Scientist: Which surface of the target does the binder cover?

Colleague: A stretch of strand and its neighbouring loops and helices, on a class IV aminotransferase from an unclassified Nocardioides, possibly just one domain of it. All structures and outcomes here are computer predictions, not measurements.

Scientist: The target sequence is MVALAHARRRGADEAVFSDVAGHLCEGTSTNVFYVVGGELRTPTLASGCLPGVTRRLLLDWFGGTEVDEPLAVAAAADEVILVSTTRDVQGVHRWDDRELPAPGPVTRRAMDVWRQREPELLTTPTM

The starting binder, a 63-residue minibinder, is RNRKKLLIIMREDDLGDKRPRYLVTPYDKSITDDEVIEAIRNMFLGRAKVTKLDDGDFIAEVV

Predicted structure:
């Protein structure tokens, strides 16, 4: 949480990581998804983002496109979503000076899928 | 896994300027100043003015 504490000392609530190519990578303790034209996108594992379990499950259960894009593409996105084991699927309400729907329609659908399927993680399949 | 990352804080309150600004912190000491500047330029599709601060952070001002 050192990166989050650093951001809070500078007056920010959230921060993201970019790789050295300038592409969006991940949040401070989260994977990042974003929506462009109704399409859910997230950085590939080649970006160096952590291979989060919640990220993988969301891709498996809901879908989305793995793509590495400059940060500016995500900054212009219609919705931004943080995912982790502790936050599940969490919409971002502000990026820069832009107010974003949190949740927007795609985020809301992803939250619904997560809520419906999450109990499966607490049971071991039999037979 | 490549752990060379840049921490990006969206909107820096202390600057008082209305133009979009990002505070960028190199999160690995092996990342050179030139690498940070190039990453920021790629980050914003060549549309950022980059200024290095005294504390080793960078400001990206998107035009």
């Amino acid at each position: 949480m050192v990166a989050l504490a650093h951001a809070r000392r500078r007056g920010a609530d959230e921060a993201v990581f970019s790789d050295v190519a300038g592409h969006l990578c991940e949040g401070t303790s989260t994977n990042v998804f974003y929506v462009v034209g109704g399409e859910l996108r997230t950085p590939t594992l080649a970006s160096g983002c952590l291979p989060g379990v919640t990220r993988r499950l969301l891709l498996d259960w809901f879908g989305g496109t793995e793509v590495d894009e400059p940060l500016a593409v995500a900054a212009a996105a219609d919705e931004v979503i943080l995912v982790s084991t502790t936050r599940d699927v969490q919409g971002v309400h502000r990026w820069d000076d832009r107010e974003l729907p949190a949740p927007g329609p795609v985020t809301r659908r992803a939250m619904d899928v997560w809520r419906q399927r999450e109990p499966e993680l607490l049971t071991t399949p039999t037979m | 896994r490549n752990r060379k990352k840049l921490l990006i804080i969206m909107r820096e309150d202390d600057l008082g300027d209305k133009r979009p600004r990002y505070l960028v912190t190199p999160y690995d000491k092996s990342i050179t100043d030139d690498e940070v500047i190039e990453a920021i330029r790629n980050m914003f599709l060549g549309r950022a003015k980059v200024t290095k601060l005294d504390d080793g952070d960078f400001i990206a001002e998107v035009v």

How do they meet?

Colleague: The binder's first strand pairs with the target's, Leu6 to target Ser18 and Ile8 to target Val16, through backbone hydrogen bonds. A binder helix lies against target Val20 and Leu71.

Scientist: The first step is K4L, in a binder loop where Lys4 rests against target Val20. What happens?

Colleague: It is predicted to weaken binding. Leucine only grazes target Ser18, Asp19 and Val20, and losing a positive charge near Asp19 may matter.

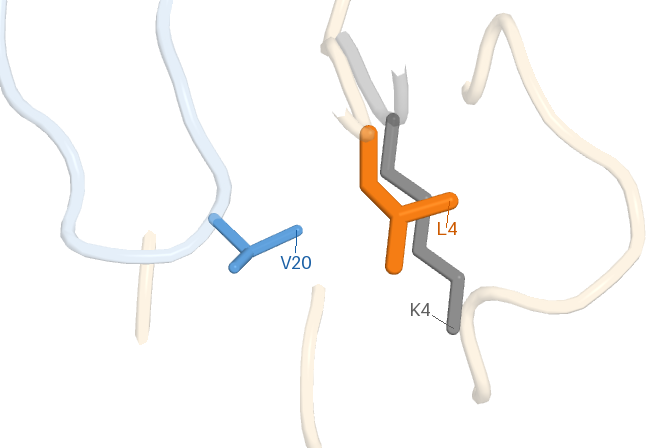
K4L beside target Val20, with the old side chain gray, the new one orange and target residues blue. The close-ups each come from a single predicted structure, whose polar contacts are dashed; only those that persist from model to model count as bonds in the text.

Scientist: What about R1Y+Y22R? Binder Arg1 has no stable contact, and Tyr22 skims target Ala75, Trp95 and Asp96.

Colleague: The pair is predicted to be harmful. Tyr1 reaches target Leu50, Arg22 forms a salt bridge with target Asp96, and binder Ile8 and Met10 gain contacts, so the contacts don't explain the loss.

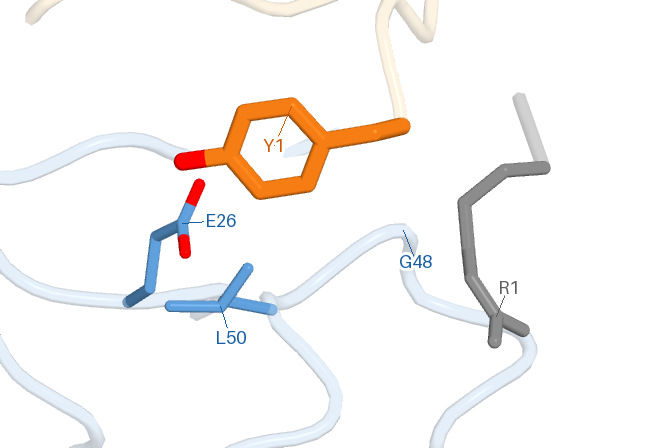
R1Y with target Glu26, Gly48 and Leu50, the old binder laid onto the new pose.

Scientist: And K5D? Binder Lys5 lies on target Phe17, forms a salt bridge with Glu26 and hydrogen-bonds to the Gly48 backbone.

Colleague: Predicted binding weakens. The pose shifts, Asp5 trades those contacts for a backbone hydrogen bond with target Val20, and binder Ile8 leaves target Ser18. A short acid probably suits neither Phe17's ring nor Glu26's charge.

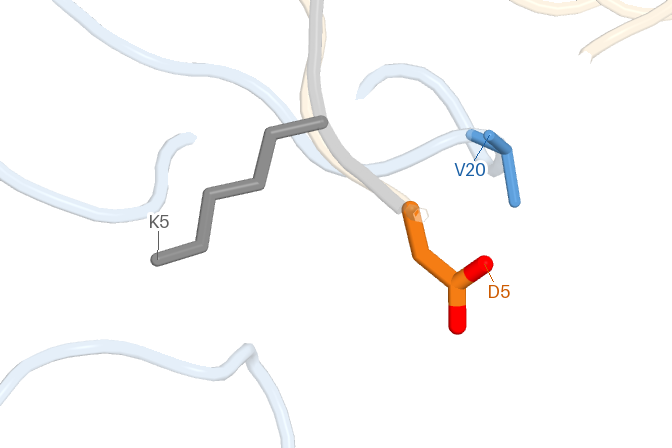
K5D with target Val20, the old binder laid onto the new pose.

Scientist: L7A shortens a strand residue that nestles against target Ala3, Ala15 and Phe17.

Colleague: That is predicted to be harmful. Alanine retains only Phe17, and is likely too small to cover this hydrophobic patch.

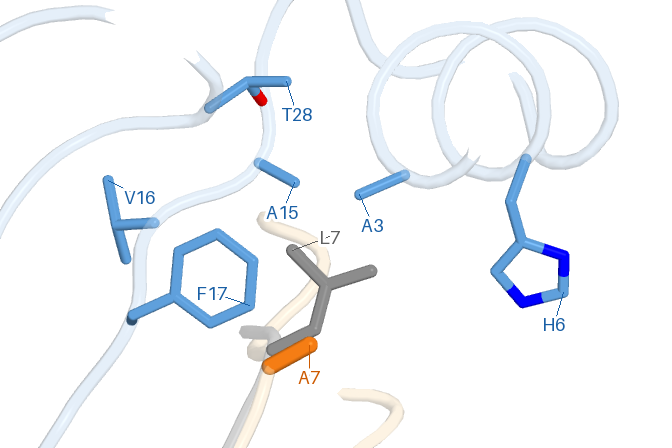
L7A among target Ala3, Ala15, Phe17 and their neighbours.

Scientist: How does E12P fare? Binder Glu12, in a loop, just brushes target Arg10.

Colleague: It is predicted to strengthen binding and becomes the current lead. Proline also just brushes Arg10, so contacts offer no explanation; it may stiffen the loop.

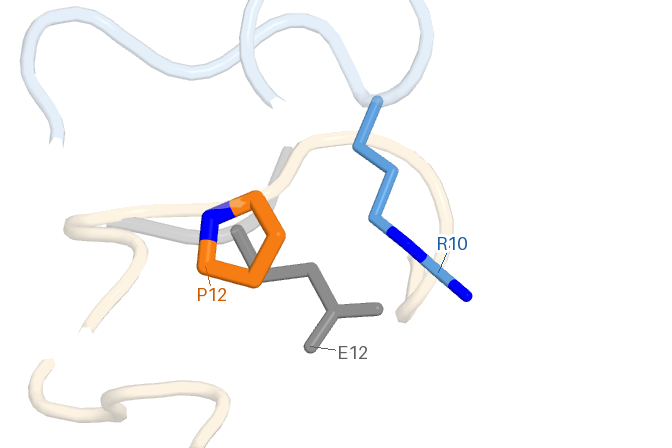
E12P near target Arg10.

Scientist: Now K5R. In the current lead, Lys5 touches target Phe17, Cys25, Glu26 and Gly48.

Colleague: The swap is predicted to be harmless, but brings no gain and isn't kept. Arginine loses Cys25 and Gly48 while retaining Phe17 and the Glu26 salt bridge, suggesting that a long, positive side chain is what counts.

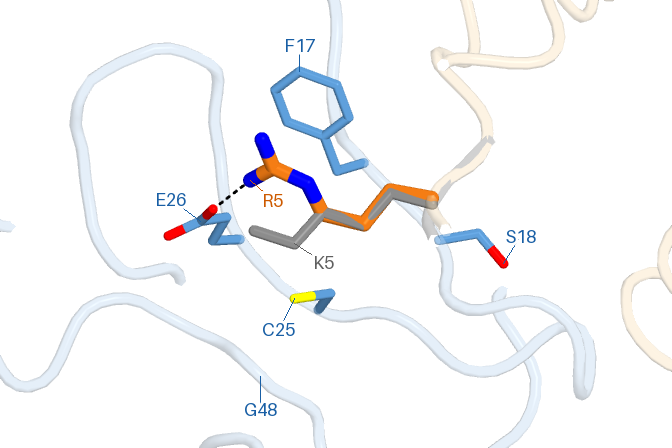
K5R with target Phe17, Cys25, Glu26 and Gly48.

Scientist: F44Y adds a hydroxyl to a binder helix residue that leans on target Leu71.

Colleague: This is predicted to weaken binding. Tyrosine still meets Leu71, so the cause is unclear; a polar group may be unwelcome in these greasy surroundings.

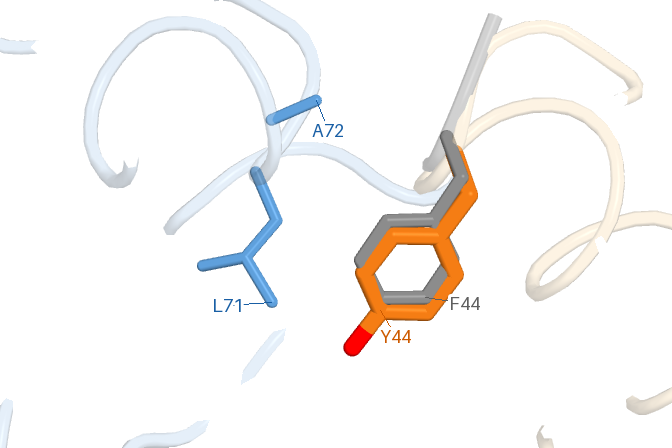
F44Y beside target Leu71 and Ala72.

Scientist: What of R3H+K4F? Binder Arg3 hydrogen-bonds to the target's Ala46 backbone and touches Ser47 and Gly48. Lys4 now only skims target Ser18, Asp19 and Val20.

Colleague: Together they are predicted to be very harmful. His3 has no lasting contact, although Phe4 gains packing and a backbone hydrogen bond with Val20. Lost reach and lost positive charge could both contribute.

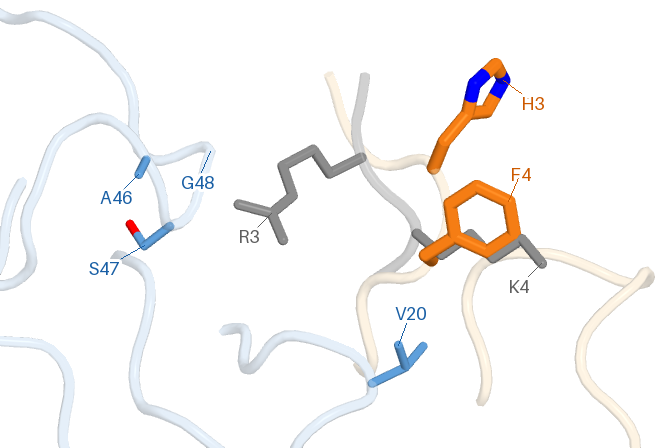
R3H+K4F with target Val20, Ala46, Ser47 and Gly48.

Scientist: Then K4R+I9T. Lys4 makes those same light contacts, and binder Ile9 sits against target Ala7, Arg10 and Ala12.

Colleague: The combination is predicted to be helpful and is the new current lead. Arg4 stays loosely beside target Asp19 and Val20, Thr9 meets target Met1 instead, and binder Met10 leaves target Trp95. The target's N-terminal segment may settle differently, but neither substitution can be credited alone.

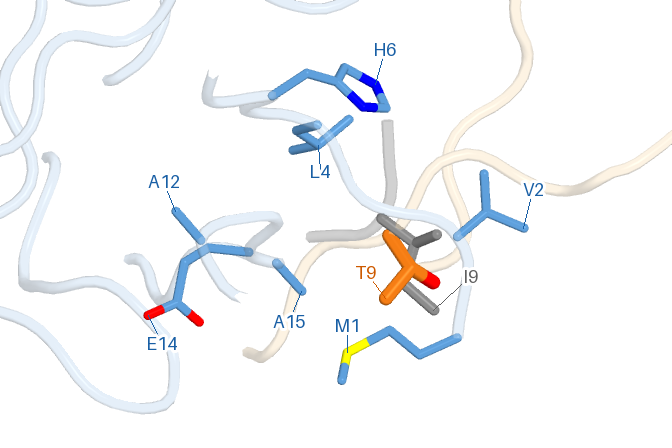
I9T with target Met1, Val2, Leu4 and nearby residues.

Scientist: And N2D+R4A? Binder Asn2 touches target Gly48, while Arg4 grazes Asp19 and Val20.

Colleague: Predicted binding drops sharply. Asp2 loses its contact, and Ala4 hardly reaches the target. Both make the binder's tail more negative, plausibly a poor match for target Asp19 and Glu26.

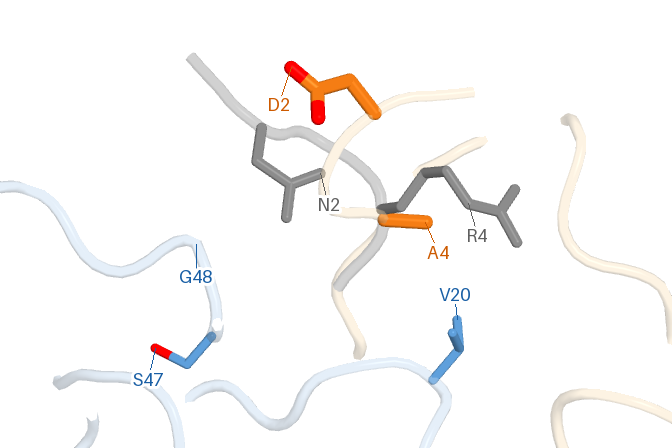
N2D+R4A with target Val20, Ser47 and Gly48.

Scientist: R4D+A39V changes that arginine again, along with binder Ala39, which faces target Val20 from the helix.

Colleague: This is predicted to weaken binding greatly. Asp4 sits near target Asp19, where like charges may repel, and Val39 still touches Val20. The binder's first strand gains packing, but its Asn2, Tyr22 and Ile31 lose contacts.

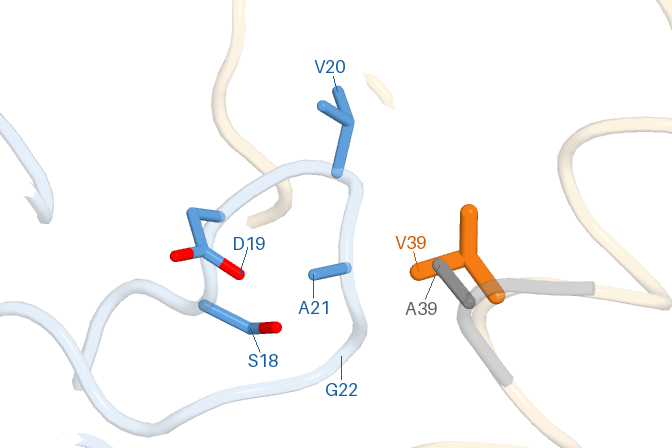
A39V against target Val20 and its neighbours, Ser18 to Gly22.

Scientist: What does A39V do alone, at that same contact with Val20?

Colleague: It is predicted to be harmful, though less so, implying that Asp4 adds its own penalty. Val39 keeps Val20, but binder Ile31 loses it, Asn2 leaves target Gly48, and Tyr22's hydrogen bond moves from target Asp96 to Trp95. Despite extra strand packing, the branched side chain probably crowds a snug spot.

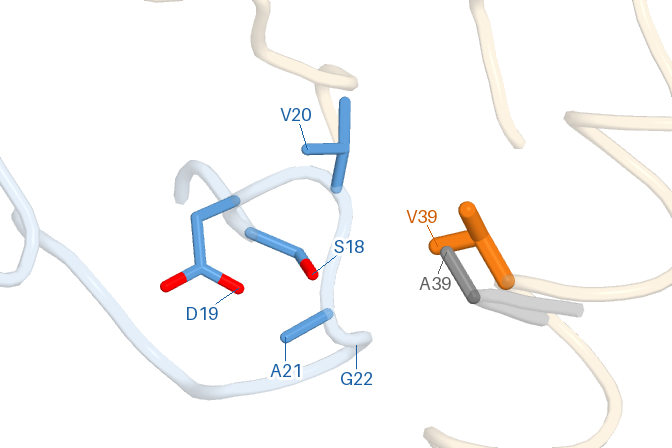
A39V alone, with target Ser18 to Gly22.

Scientist: N42W replaces a binder helix residue that hydrogen-bonds to the backbone of target Ala21.

Colleague: The prediction is weaker binding. Tryptophan merely skims target Ala21, Gly22 and Pro70, and binder Asn2 loses Gly48. Bulk apparently cannot replace that hydrogen bond.

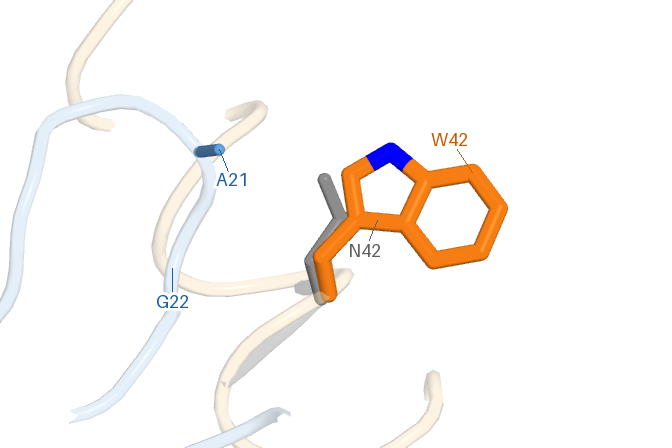
N42W beside target Ala21 and Gly22.

Scientist: What about L7A+M43L? Binder Leu7 now rests on target Phe17. Met43 touches target Gly22 and Leu71, with a backbone hydrogen bond to Ala72.

Colleague: They are predicted to be severely harmful. Both keep those contacts and Leu43 adds target Ser18, but binder Ile8 loses Ser18, Phe44 loses Leu71 and Asn2 loses Gly48. Branched leucine may displace its neighbours, though L7A was already unfavorable and M43L isn't isolated.

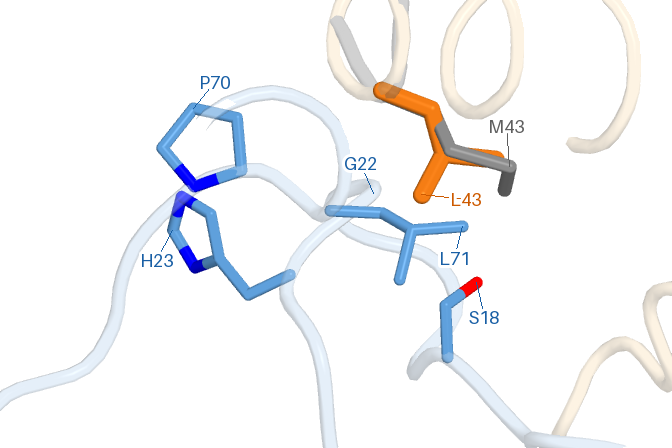
M43L among target Ser18, Gly22, Pro70 and Leu71.

Scientist: L6I+I8L swaps isomers along the binder strand. Leu6 pairs with target Ser18; Ile8 pairs with Val16 and touches Leu4, Ser18 and Leu71.

Colleague: Predicted binding is essentially unchanged, so the current lead stays. Both backbone pairings survive. Leu8 loses Ser18, while Ile6 and binder Arg4 settle against target Val20. Similar hydrophobic side chains seem acceptable while the strands stay paired.

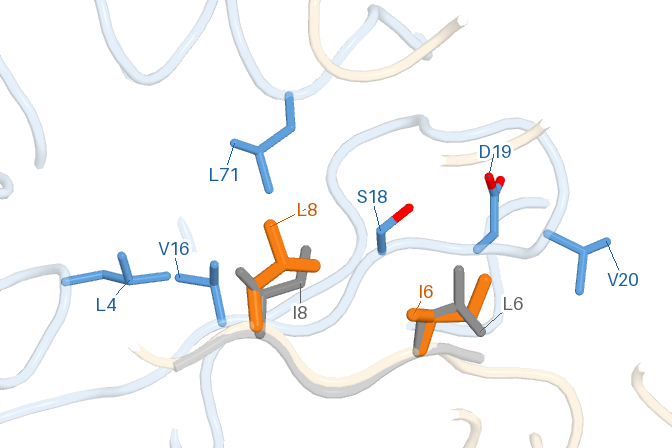
L6I+I8L with target Leu4, Val16, Ser18, Val20 and Leu71.

Scientist: And T9R+P12R? Binder Thr9 touches target Met1, and Pro12 now touches target Val2.

Colleague: These are predicted to be harmless, without displacing the current lead. Arg9 just brushes target Ala15 and Arg12 target Gly11. The old contacts may matter little, or the effects may cancel.

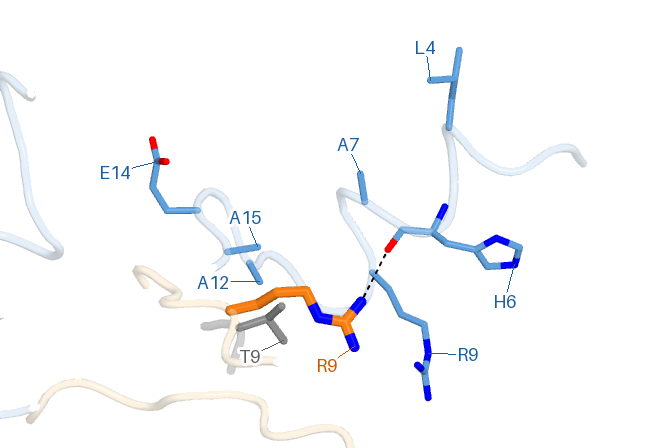
T9R with target Leu4, Glu14, Ala15 and nearby residues.

Scientist: How about M10R+D13E? Binder Met10 has a backbone hydrogen bond with target Val2 and touches Val2 and Asp96. Asp13 has no consistent partner.

Colleague: The pair is predicted to strengthen binding and becomes the current lead. Arg10 keeps the backbone bond, lies along target Leu4 and forms salt bridges with Asp96 and Asp97, while binder Leu7 regains target Ala15. Glu13 has no partner either. Charge pairing is the likely reason, though the substitutions aren't separated.

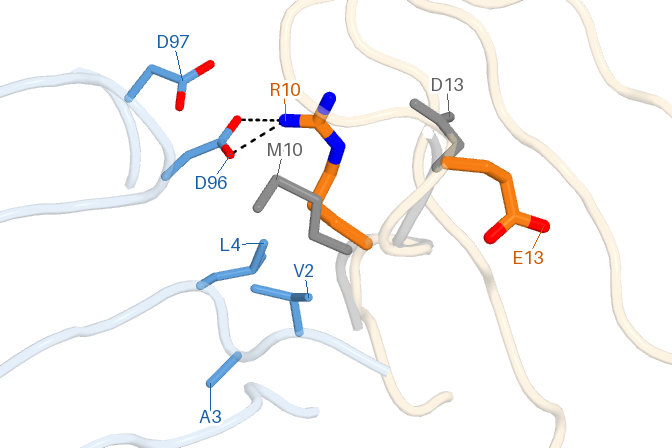
M10R+D13E with target Val2, Leu4, Asp96 and Asp97.

Scientist: And L23Y? Binder Leu23, on the second strand, presses against target Met1.

Colleague: It is predicted to be harmful. Tyrosine scarcely meets Met1, perhaps because its flat ring fits less well than leucine.

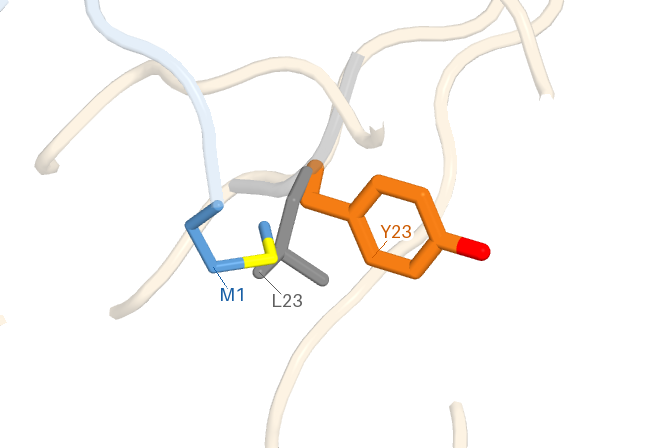
L23Y beside target Met1.

Scientist: Which design comes out best overall?

Colleague: The one carrying K4R+I9T+M10R+E12P+D13E, predicted to bind far better than the start, with a confidently modelled interface. Its sequence is RNRRKLLITRRPEDLGDKRPRYLVTPYDKSITDDEVIEAIRNMFLGRAKVTKLDDGDFIAEVV

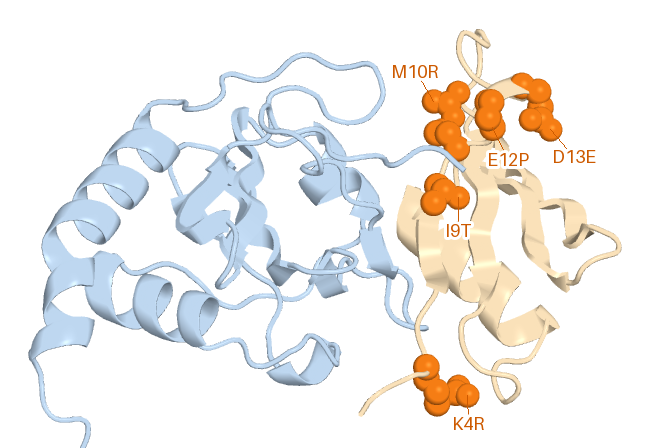
The final complex, with the target pale blue, the binder pale orange and side chains that differ from the start as orange spheres.

Scientist: So what does this target want from a binder?

Colleague: The predictions favor a strand paired with target Val16 and Ser18, with aliphatic side chains at binder positions 6 and 8 and leucine at 7 over target Phe17. They favor positive charge near the target's acids: lysine or arginine at 5 for Glu26, probably the same at 4 near Asp19, and probably arginine at 10 for Asp96 and Asp97.

In the binder helix, they favor small Ala39 against target Val20, Asn42 bonding to target Ala21, and Phe44, probably with Met43, by target Leu71. Elsewhere, binder Leu23 suits target Met1, and proline is tolerated well at 12, though not clearly essential. They disfavor acids or lost positive charge in the binder's N-terminal tail, alanine at 7, extra bulk at 39 or 42, and tyrosine at 23 or 44.